The target is a bacterial HD domain-containing protein. The site addressed here is largely helical: it runs from a tyrosine- and histidine-rich surface, across a short loop, to a further group of helices that mix polar and hydrophobic side chains. All structures and binding outcomes described below come from computation, not from measurement.

Target sequence: MKRSVFIATIIKQMADYDKGSPKHINHFLKVFSYARTIGILEGLDKKNMLILETAAVLHDIGINVSKEKYDSSAGHYQELEGPPIAKEMLKKLGASDSLIHRVCYLIGHHHTYSAIEGMDYQILVEADFLVNCDEEQMTPEQIATVRSKYFRTKTGKRLLDDLFPPEPKETDPEPTEA

Starting design, a 68-residue minibinder: MLTAKEYQTKLEALAWDYMDKVYGPDASLSKEEIAAARKKYLKDIQALEKQYPGDFNLAALIYAEENQ

Co-folded model of the target and the binder:
Amino acid sequence: MKRSVFIATIIKQMADYDKGSPKHINHFLKVFSYARTIGILEGLDKKNMLILETAAVLHDIGINVSKEKYDSSAGHYQELEGPPIAKEMLKKLGASDSLIHRVCYLIGHHHTYSAIEGMDYQILVEADFLVNCDEEQMTPEQIATVRSKYFRTKTGKRLLDDLFPPEPKETDPEPTEA
Amino acid sequence: MLTAKEYQTKLEALAWDYMDKVYGPDASLSKEEIAAARKKYLKDIQALEKQYPGDFNLAALIYAEENQ
Repeated sequence: MKRSVFIATIIKQMADYDKGSPKHINHFLKVFSYARTIGILEGLDKKNMLILETAAVLHDIGINVSKEKYDSSAGHYQELEGPPIAKEMLKKLGASDSLIHRVCYLIGHHHTYSAIEGMDYQILVEADFLVNCDEEQMTPEQIATVRSKYFRTKTGKRLLDDLFPPEPKETDPEPTEA
Repeated sequence: MLTAKEYQTKLEALAWDYMDKVYGPDASLSKEEIAAARKKYLKDIQALEKQYPGDFNLAALIYAEENQ
């Protein structure tokens, strides 16, 4: 199966899996687009690009089961429940064991930030934050913290700055603005 | 009750241990061992949940803000 057909098939299957939820479908499409952009411009090889793009589409696959089993969308339930579902989907498409294992690893860690390892994992975390900073209506201070603590790639930082330009430094508001 | 830092630190340690064993580059567990590890991990995260009064999804950000 051609790589482009494989990714398009995963996107379609994930959209079907999230049928009826435009917010979930649009979310993973945004994360995928940012992840692909960062990965290409940071020079990831084809193997790591395949891992990253697959994981970006599937990273939230655990949401529905988490709500069903635990009445919760807490990240740790999604990380527990997502990998088995992603594994089953990828096996049916003939994905290699190494691809399945790495994608499941990323899905199971996408809210775990203390030991980011590998550029596929780093870029997935950045892409997810690029979308979540807007969707969760993070404050400028929170976005600055996320940038400082979790962003490492030049491309990811530039995209974040374009989405949320840093405010000029000021000591106090000018009283004359009355 | 745990702070956001204590909760997030413990949660990430549990998650890292589980996911590295099951899906890490050196993963070698049998299907039966994976099922047991999954059951233990679920029990441990649910116990940790009971000790944290805040929003589970915001703990990492709160912790990051506290350590800037």

The binder has three helices. Helix 1 reaches from target His76 to Tyr105, His109 and the loop around Thr112; helix 2 covers Tyr70, His76, Tyr77 and Leu80; and helix 3 meets Tyr113 and the stretch from Gln142 to Tyr150. Throughout, residues numbered 69 or higher belong to the target, and lower numbers to the binder. Each trial mutates the best design so far, called the template, and is compared with it.

The first trial, A15L+R38G+L42N, is expected to reduce affinity greatly. No reliable complex is modelled, so only the template's contacts can guide interpretation. Ala15, in helix 1, just grazes target His109 and Thr112. In helix 2, Arg38 forms a salt bridge with Glu81 and a hydrogen bond to the Leu80 backbone, while Leu42 rests against Tyr70, Tyr77 and Leu80. Glycine cannot supply those bonds, and asparagine seems a poor partner for so hydrophobic a patch.

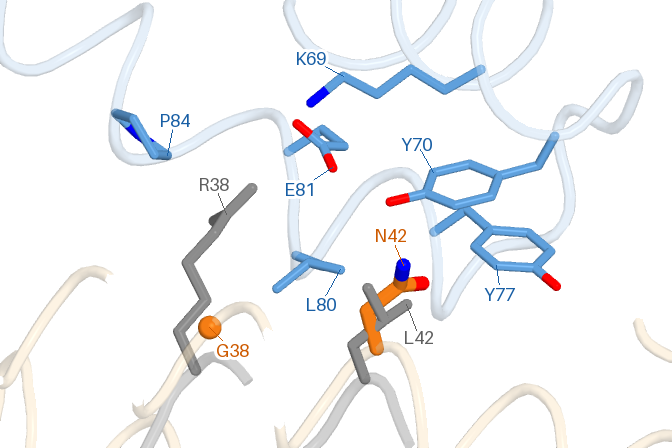
L42N and R38G near target Tyr70, Tyr77, Leu80 and Glu81, with old side chains in gray, new ones in orange and target residues in blue. Each close-up shows one of several predicted models, with close polar atoms joined by dashes; the text goes by what most predictions agree on, which may be fewer bonds.

With E12Q+M19Q, both in helix 1, predicted binding is weaker. Glu12 hydrogen-bonds to target Ser114 and to the backbone of Tyr113 and Ser114; Gln12 stays against Thr112 but trades these bonds for one to the His111 backbone. Gln19 gains backbone bonds to Glu79 and Gly108, yet loses methionine's packing on Tyr105. Binder Tyr7, Gln46 and Asn57 also lose contacts. The new hydrogen bonds apparently do not repay what is given up.

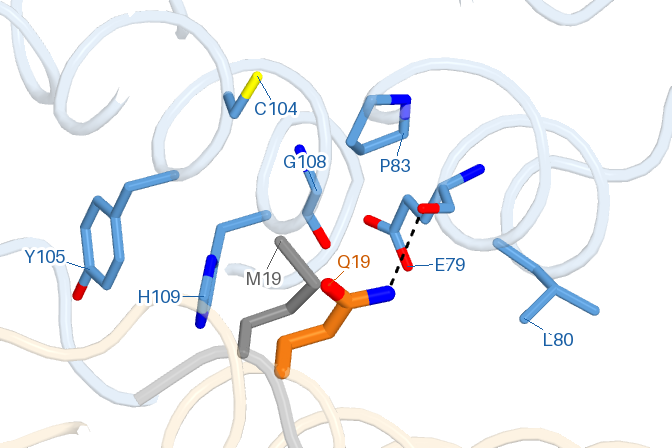
M19Q beside target Glu79, Tyr105, Gly108 and His109.

L42M+E49M, in helix 2, is far inferior by the score, and its placement on the target is uncertain. Methionine keeps position 42 hydrophobic but is more flexible than leucine. At position 49 it cannot reproduce the glutamate's hydrogen bonds to target His76 and Tyr77. Either change could be responsible.

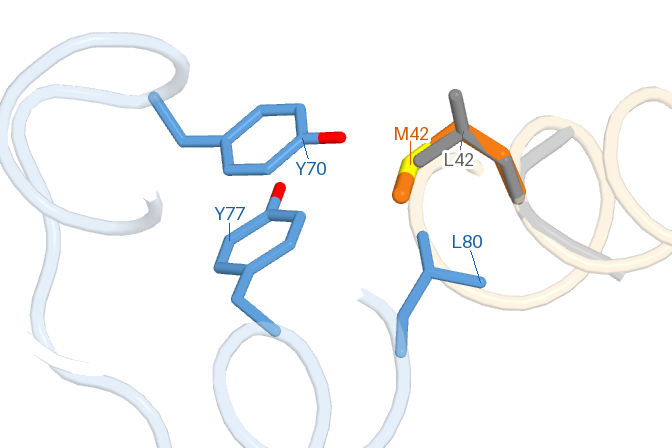
L42M among target Tyr70, Tyr77 and Leu80.

The A15Y+E65Q variant is expected to be a much weaker binder. It yields no dependable model. A rigid aromatic ring may fit poorly where alanine lightly meets target His109 and Thr112, and Glu65, which lies against Thr145 from helix 3, loses its charge at the same time.

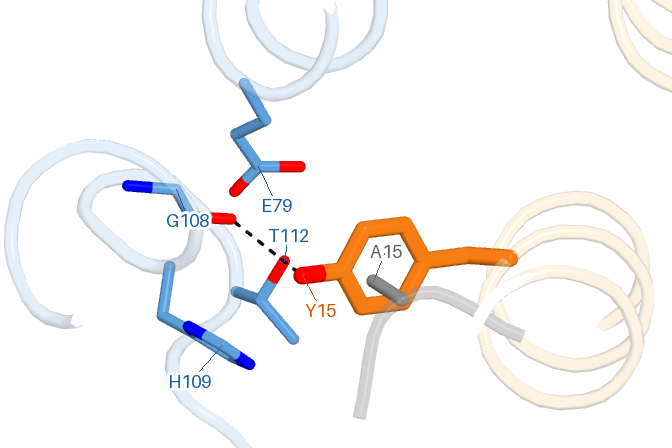
A15Y near target Glu79, His109 and Thr112.

Predicted binding is much weaker for L42Y+Q46M+A60V. In the template, Leu42 and Gln46 both lean on target Tyr77, and Ala60 in helix 3 sits against Tyr113. The added bulk at 42 and 60 could crowd these rings, but without a trustworthy complex this remains conjecture.

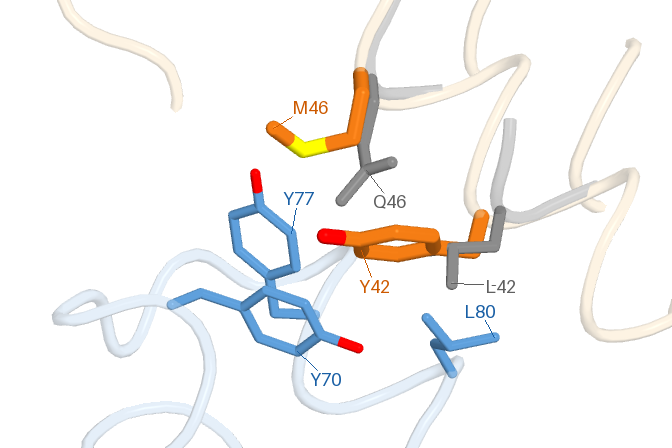
L42Y and Q46M beside target Tyr70, Tyr77 and Leu80.

L11H+Q46V+N57M is expected to reduce affinity sharply, and the binder finds no well-defined position. Leu11 in helix 1 packs against target His76, Gln46 against Tyr77, and Asn57, in the loop before helix 3, touches Ala74 and bonds to the Gly75 backbone. The mutations thus disturb one short target segment from three sides, with a more polar ring, a shorter branched side chain and the loss of an amide.

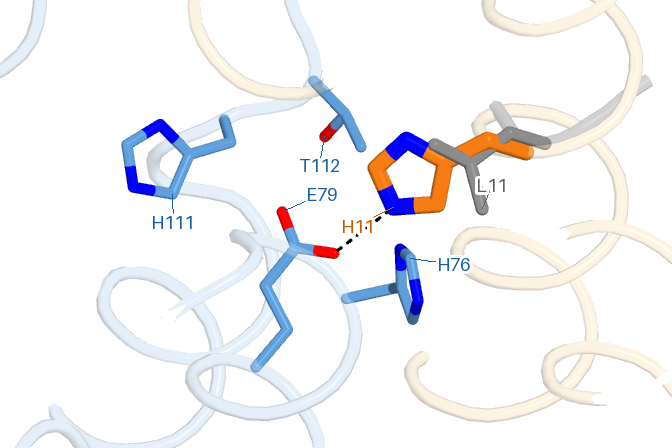
L11H near target His76, Glu79, His111 and Thr112.

By the score, Y23L+I45V is inferior to the template. Tyr23, at the end of helix 1, spans target Pro83, Cys104 and Tyr105. Leucine keeps the first two and adds a bond from its backbone to His101, but no longer reaches Tyr105. In helix 2, Val45 retains isoleucine's contact with His76 and loses Tyr77. Binder Tyr7, Gln46 and Phe56 shed contacts too, suggesting that the smaller side chains leave a looser interface.

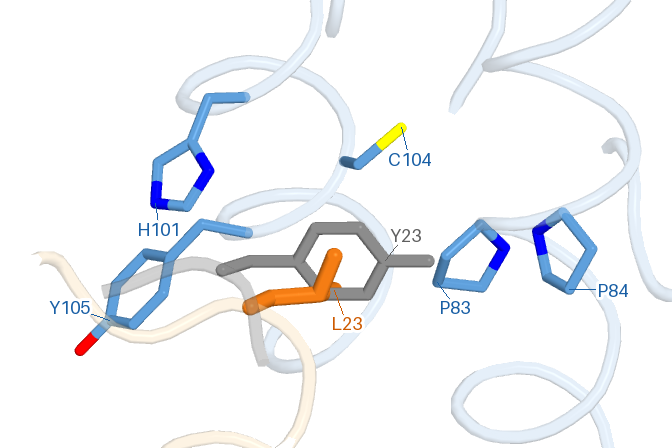
Y23L beside target Pro83, His101, Cys104 and Tyr105.

For L42I+A64V, predicted binding is far weaker. No convincing complex emerges. Both mutations put a β-branched side chain into a helix, one facing target Tyr70, Tyr77 and Leu80, the other facing Tyr150. Leu42 has now been replaced by polar, flexible, aromatic and isomeric residues, which hints that its exact shape matters, although other mutations accompany it each time.

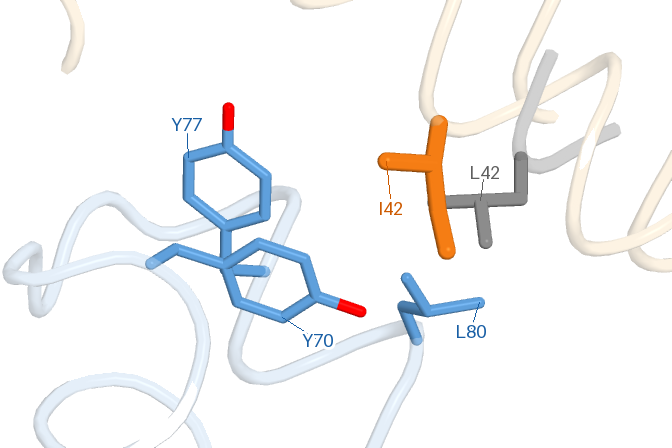
L42I among target Tyr70, Tyr77 and Leu80.

A15R+A47E is expected to enhance affinity. Where alanine made only glancing contact, Arg15 forms a salt bridge with target Glu79, hydrogen-bonds to Thr112 and lies along His109. Position 47, in helix 2, has no persistent target contact before or after, though its effect is not tested separately. In light of the leucine and tyrosine variants, position 15 appears to have room for a long side chain if it is flexible and has a polar tip suited to these neighbours. This design becomes the template.

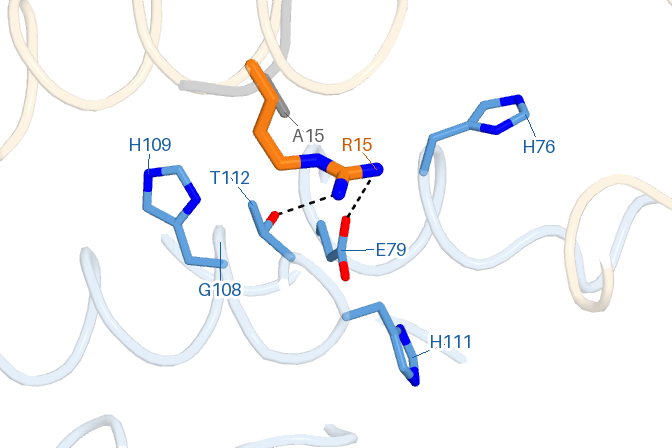
A15R with target Glu79, His109 and Thr112.

M19F+E49M is expected to give a far weaker binder, whose placement cannot be resolved. Phenylalanine may be too broad for the space that Met19 fills against target Tyr105, Gly108 and His109. However, E49M again removes the group that bonds to His76 and Tyr77, and could account for the result by itself.

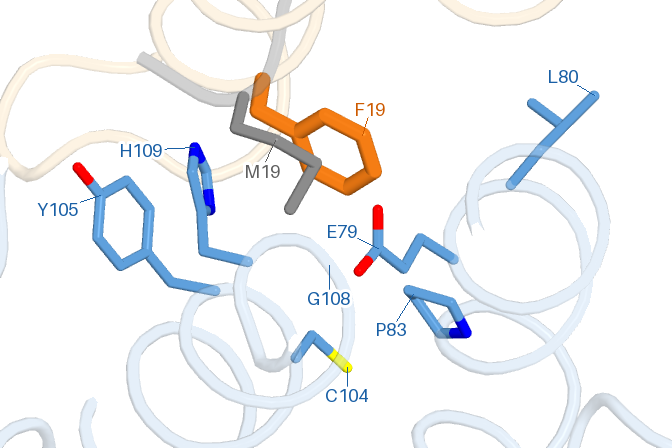
M19F near target Tyr105, Gly108 and His109.

The L11Q+Y23E trial is much inferior by the score. With no credible complex to inspect, the explanation rests on chemistry: both mutations make a packing residue of helix 1 more polar. Glutamine replaces the leucine on target His76, and a carboxylate replaces the ring on Pro83, Cys104 and Tyr105, where burying a charge is probably costly.

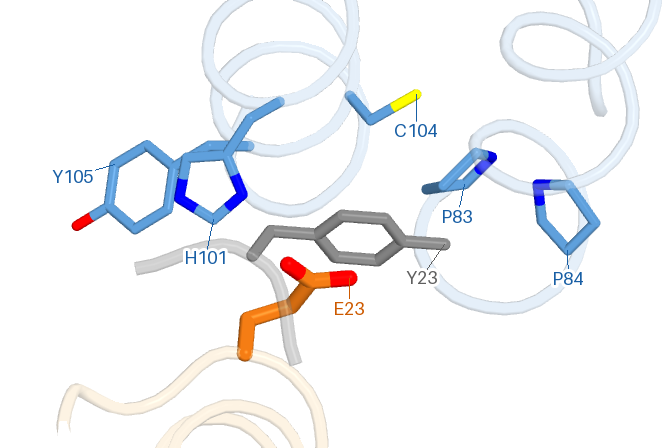
Y23E beside target Pro83, Cys104 and Tyr105.

A35R+L58N+A59M is expected to reduce affinity substantially. None of these positions touches the target consistently in the template, and Arg35 in helix 2 remains free. In helix 3, Asn58 bonds to target Glu136 and Met59 packs on His111, while Tyr63 and Glu65 also gain contacts. Against this, Trp16 loses Tyr121, Asn57 loses Gly75 and Ala60 loses Tyr113. Helix 3 seems to shift, but the contacts do not explain so large a decline.

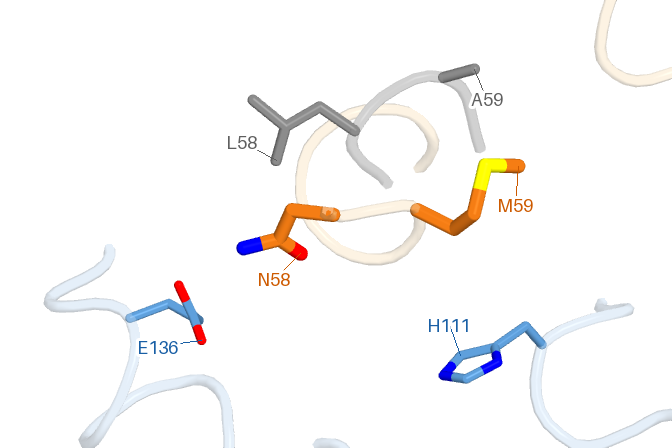
L58N and A59M with target His111 and Glu136, the old binder superimposed on the new pose.

With E12Q+Y23M, predicted binding is much weaker, and the modelled arrangement is unreliable. The mutations remove the carboxylate that bonds to target Ser114 and the ring that covers Pro83, Cys104 and Tyr105. Each position has now been altered repeatedly without benefit, consistent with a preference for glutamate at 12 and an aromatic residue at 23.

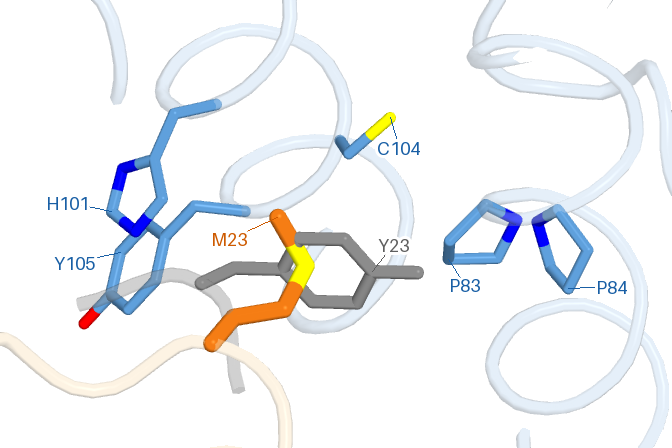
Y23M near target Pro83, Cys104 and Tyr105.

W16R+M19I+A59M is expected to be a much stronger binder. In helix 1, Trp16 packs among target Tyr105, His109, Thr112, Ala115 and Tyr121. Arg16 instead hydrogen-bonds to Tyr105, His109, Tyr121 and the backbone of Ser114 and Ala115, suggesting that this aromatic-lined pocket has polar groups that tryptophan leaves unused. Ile19 preserves methionine's packing on Tyr105, Gly108 and His109, and Met59 now reaches Phe129, Glu136 and Met138. Binder Asp20 gains a bond to His109, Arg15 shifts its packing from His109 to His111, and Asn57 releases Ala74 and Gly75. No single mutation can be credited, and A59M has already appeared in a much inferior variant. All three are carried into the new template.

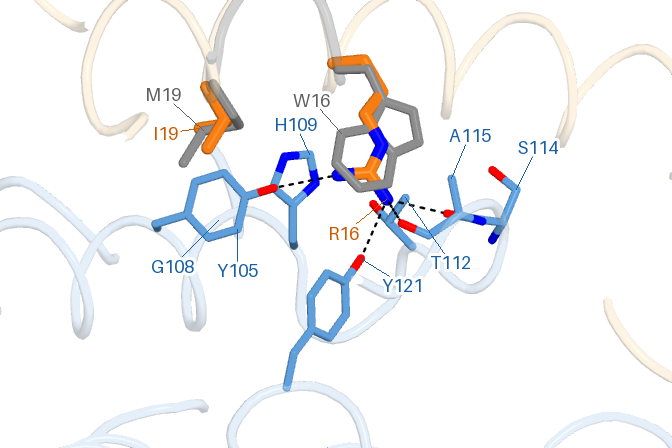
W16R and M19I with target Tyr105, His109, Ser114, Ala115 and Tyr121.

I45L+E66T is superior by the score. Leu45 keeps the contact with target His76 and exchanges Tyr77 for Leu80; unlike the earlier valine, it retains isoleucine's volume. In helix 3, Thr66 gives up glutamate's salt bridge with Lys149, but hydrogen-bonds to Thr145 and packs on Glu141 and Gln142. Binder Ile62 gains Met138, while Tyr18, Glu49 and Tyr63 lose some packing. A closer local fit may outweigh the lost salt bridge, though the two mutations cannot be separated. Both are kept.

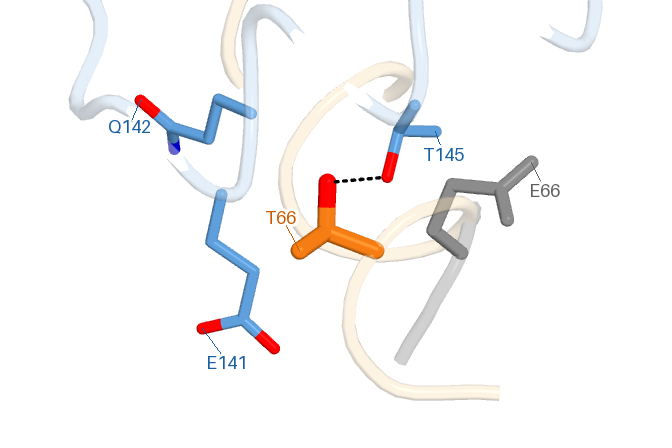
E66T with target Glu141, Gln142 and Thr145, the old binder superimposed on the new pose.

The best design overall therefore carries A15R+W16R+M19I+I45L+A47E+A59M+E66T. Its predicted binding is far stronger than that of the starting design, and its interface is modelled with confidence.

Final design: MLTAKEYQTKLEALRRDYIDKVYGPDASLSKEEIAAARKKYLKDLQELEKQYPGDFNLMALIYAETNQ

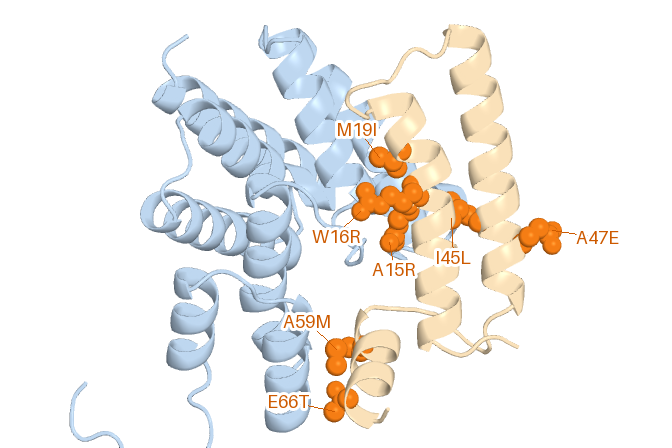
The whole final complex, with the target in pale blue, the binder in pale orange and side chains that differ from the start as orange spheres.

Since every mutation is tested in combination, the preferences of individual positions remain inferences. On helix 1, the predictions favor polar side chains aimed at the target loop and its surroundings: Glu12 for Ser114, Arg15 for Glu79 and Thr112, and Arg16 for Tyr105, His109 and Tyr121. Flanking them, they favor Leu11 on His76, an aliphatic residue at 19 and a tyrosine at 23 over Pro83, Cys104 and Tyr105. On helix 2, they favor leucines at 42 and 45 against the patch formed by Tyr70, His76, Tyr77 and Leu80, bordered by Arg38 pairing with Glu81 and Glu49 bonding to Tyr77. On helix 3, the favored design lays Leu58, Met59, Leu61 and Ile62 across Tyr113, Phe129 and Met138, and pairs Glu65 with Lys149 and Thr66 with Thr145. The predictions disfavor replacing Leu42 or Tyr23, removing the carboxylates at 12 and 49, placing aromatic rings at 15 or 19, and putting polar side chains at the packing positions 11, 19, 23 and 42.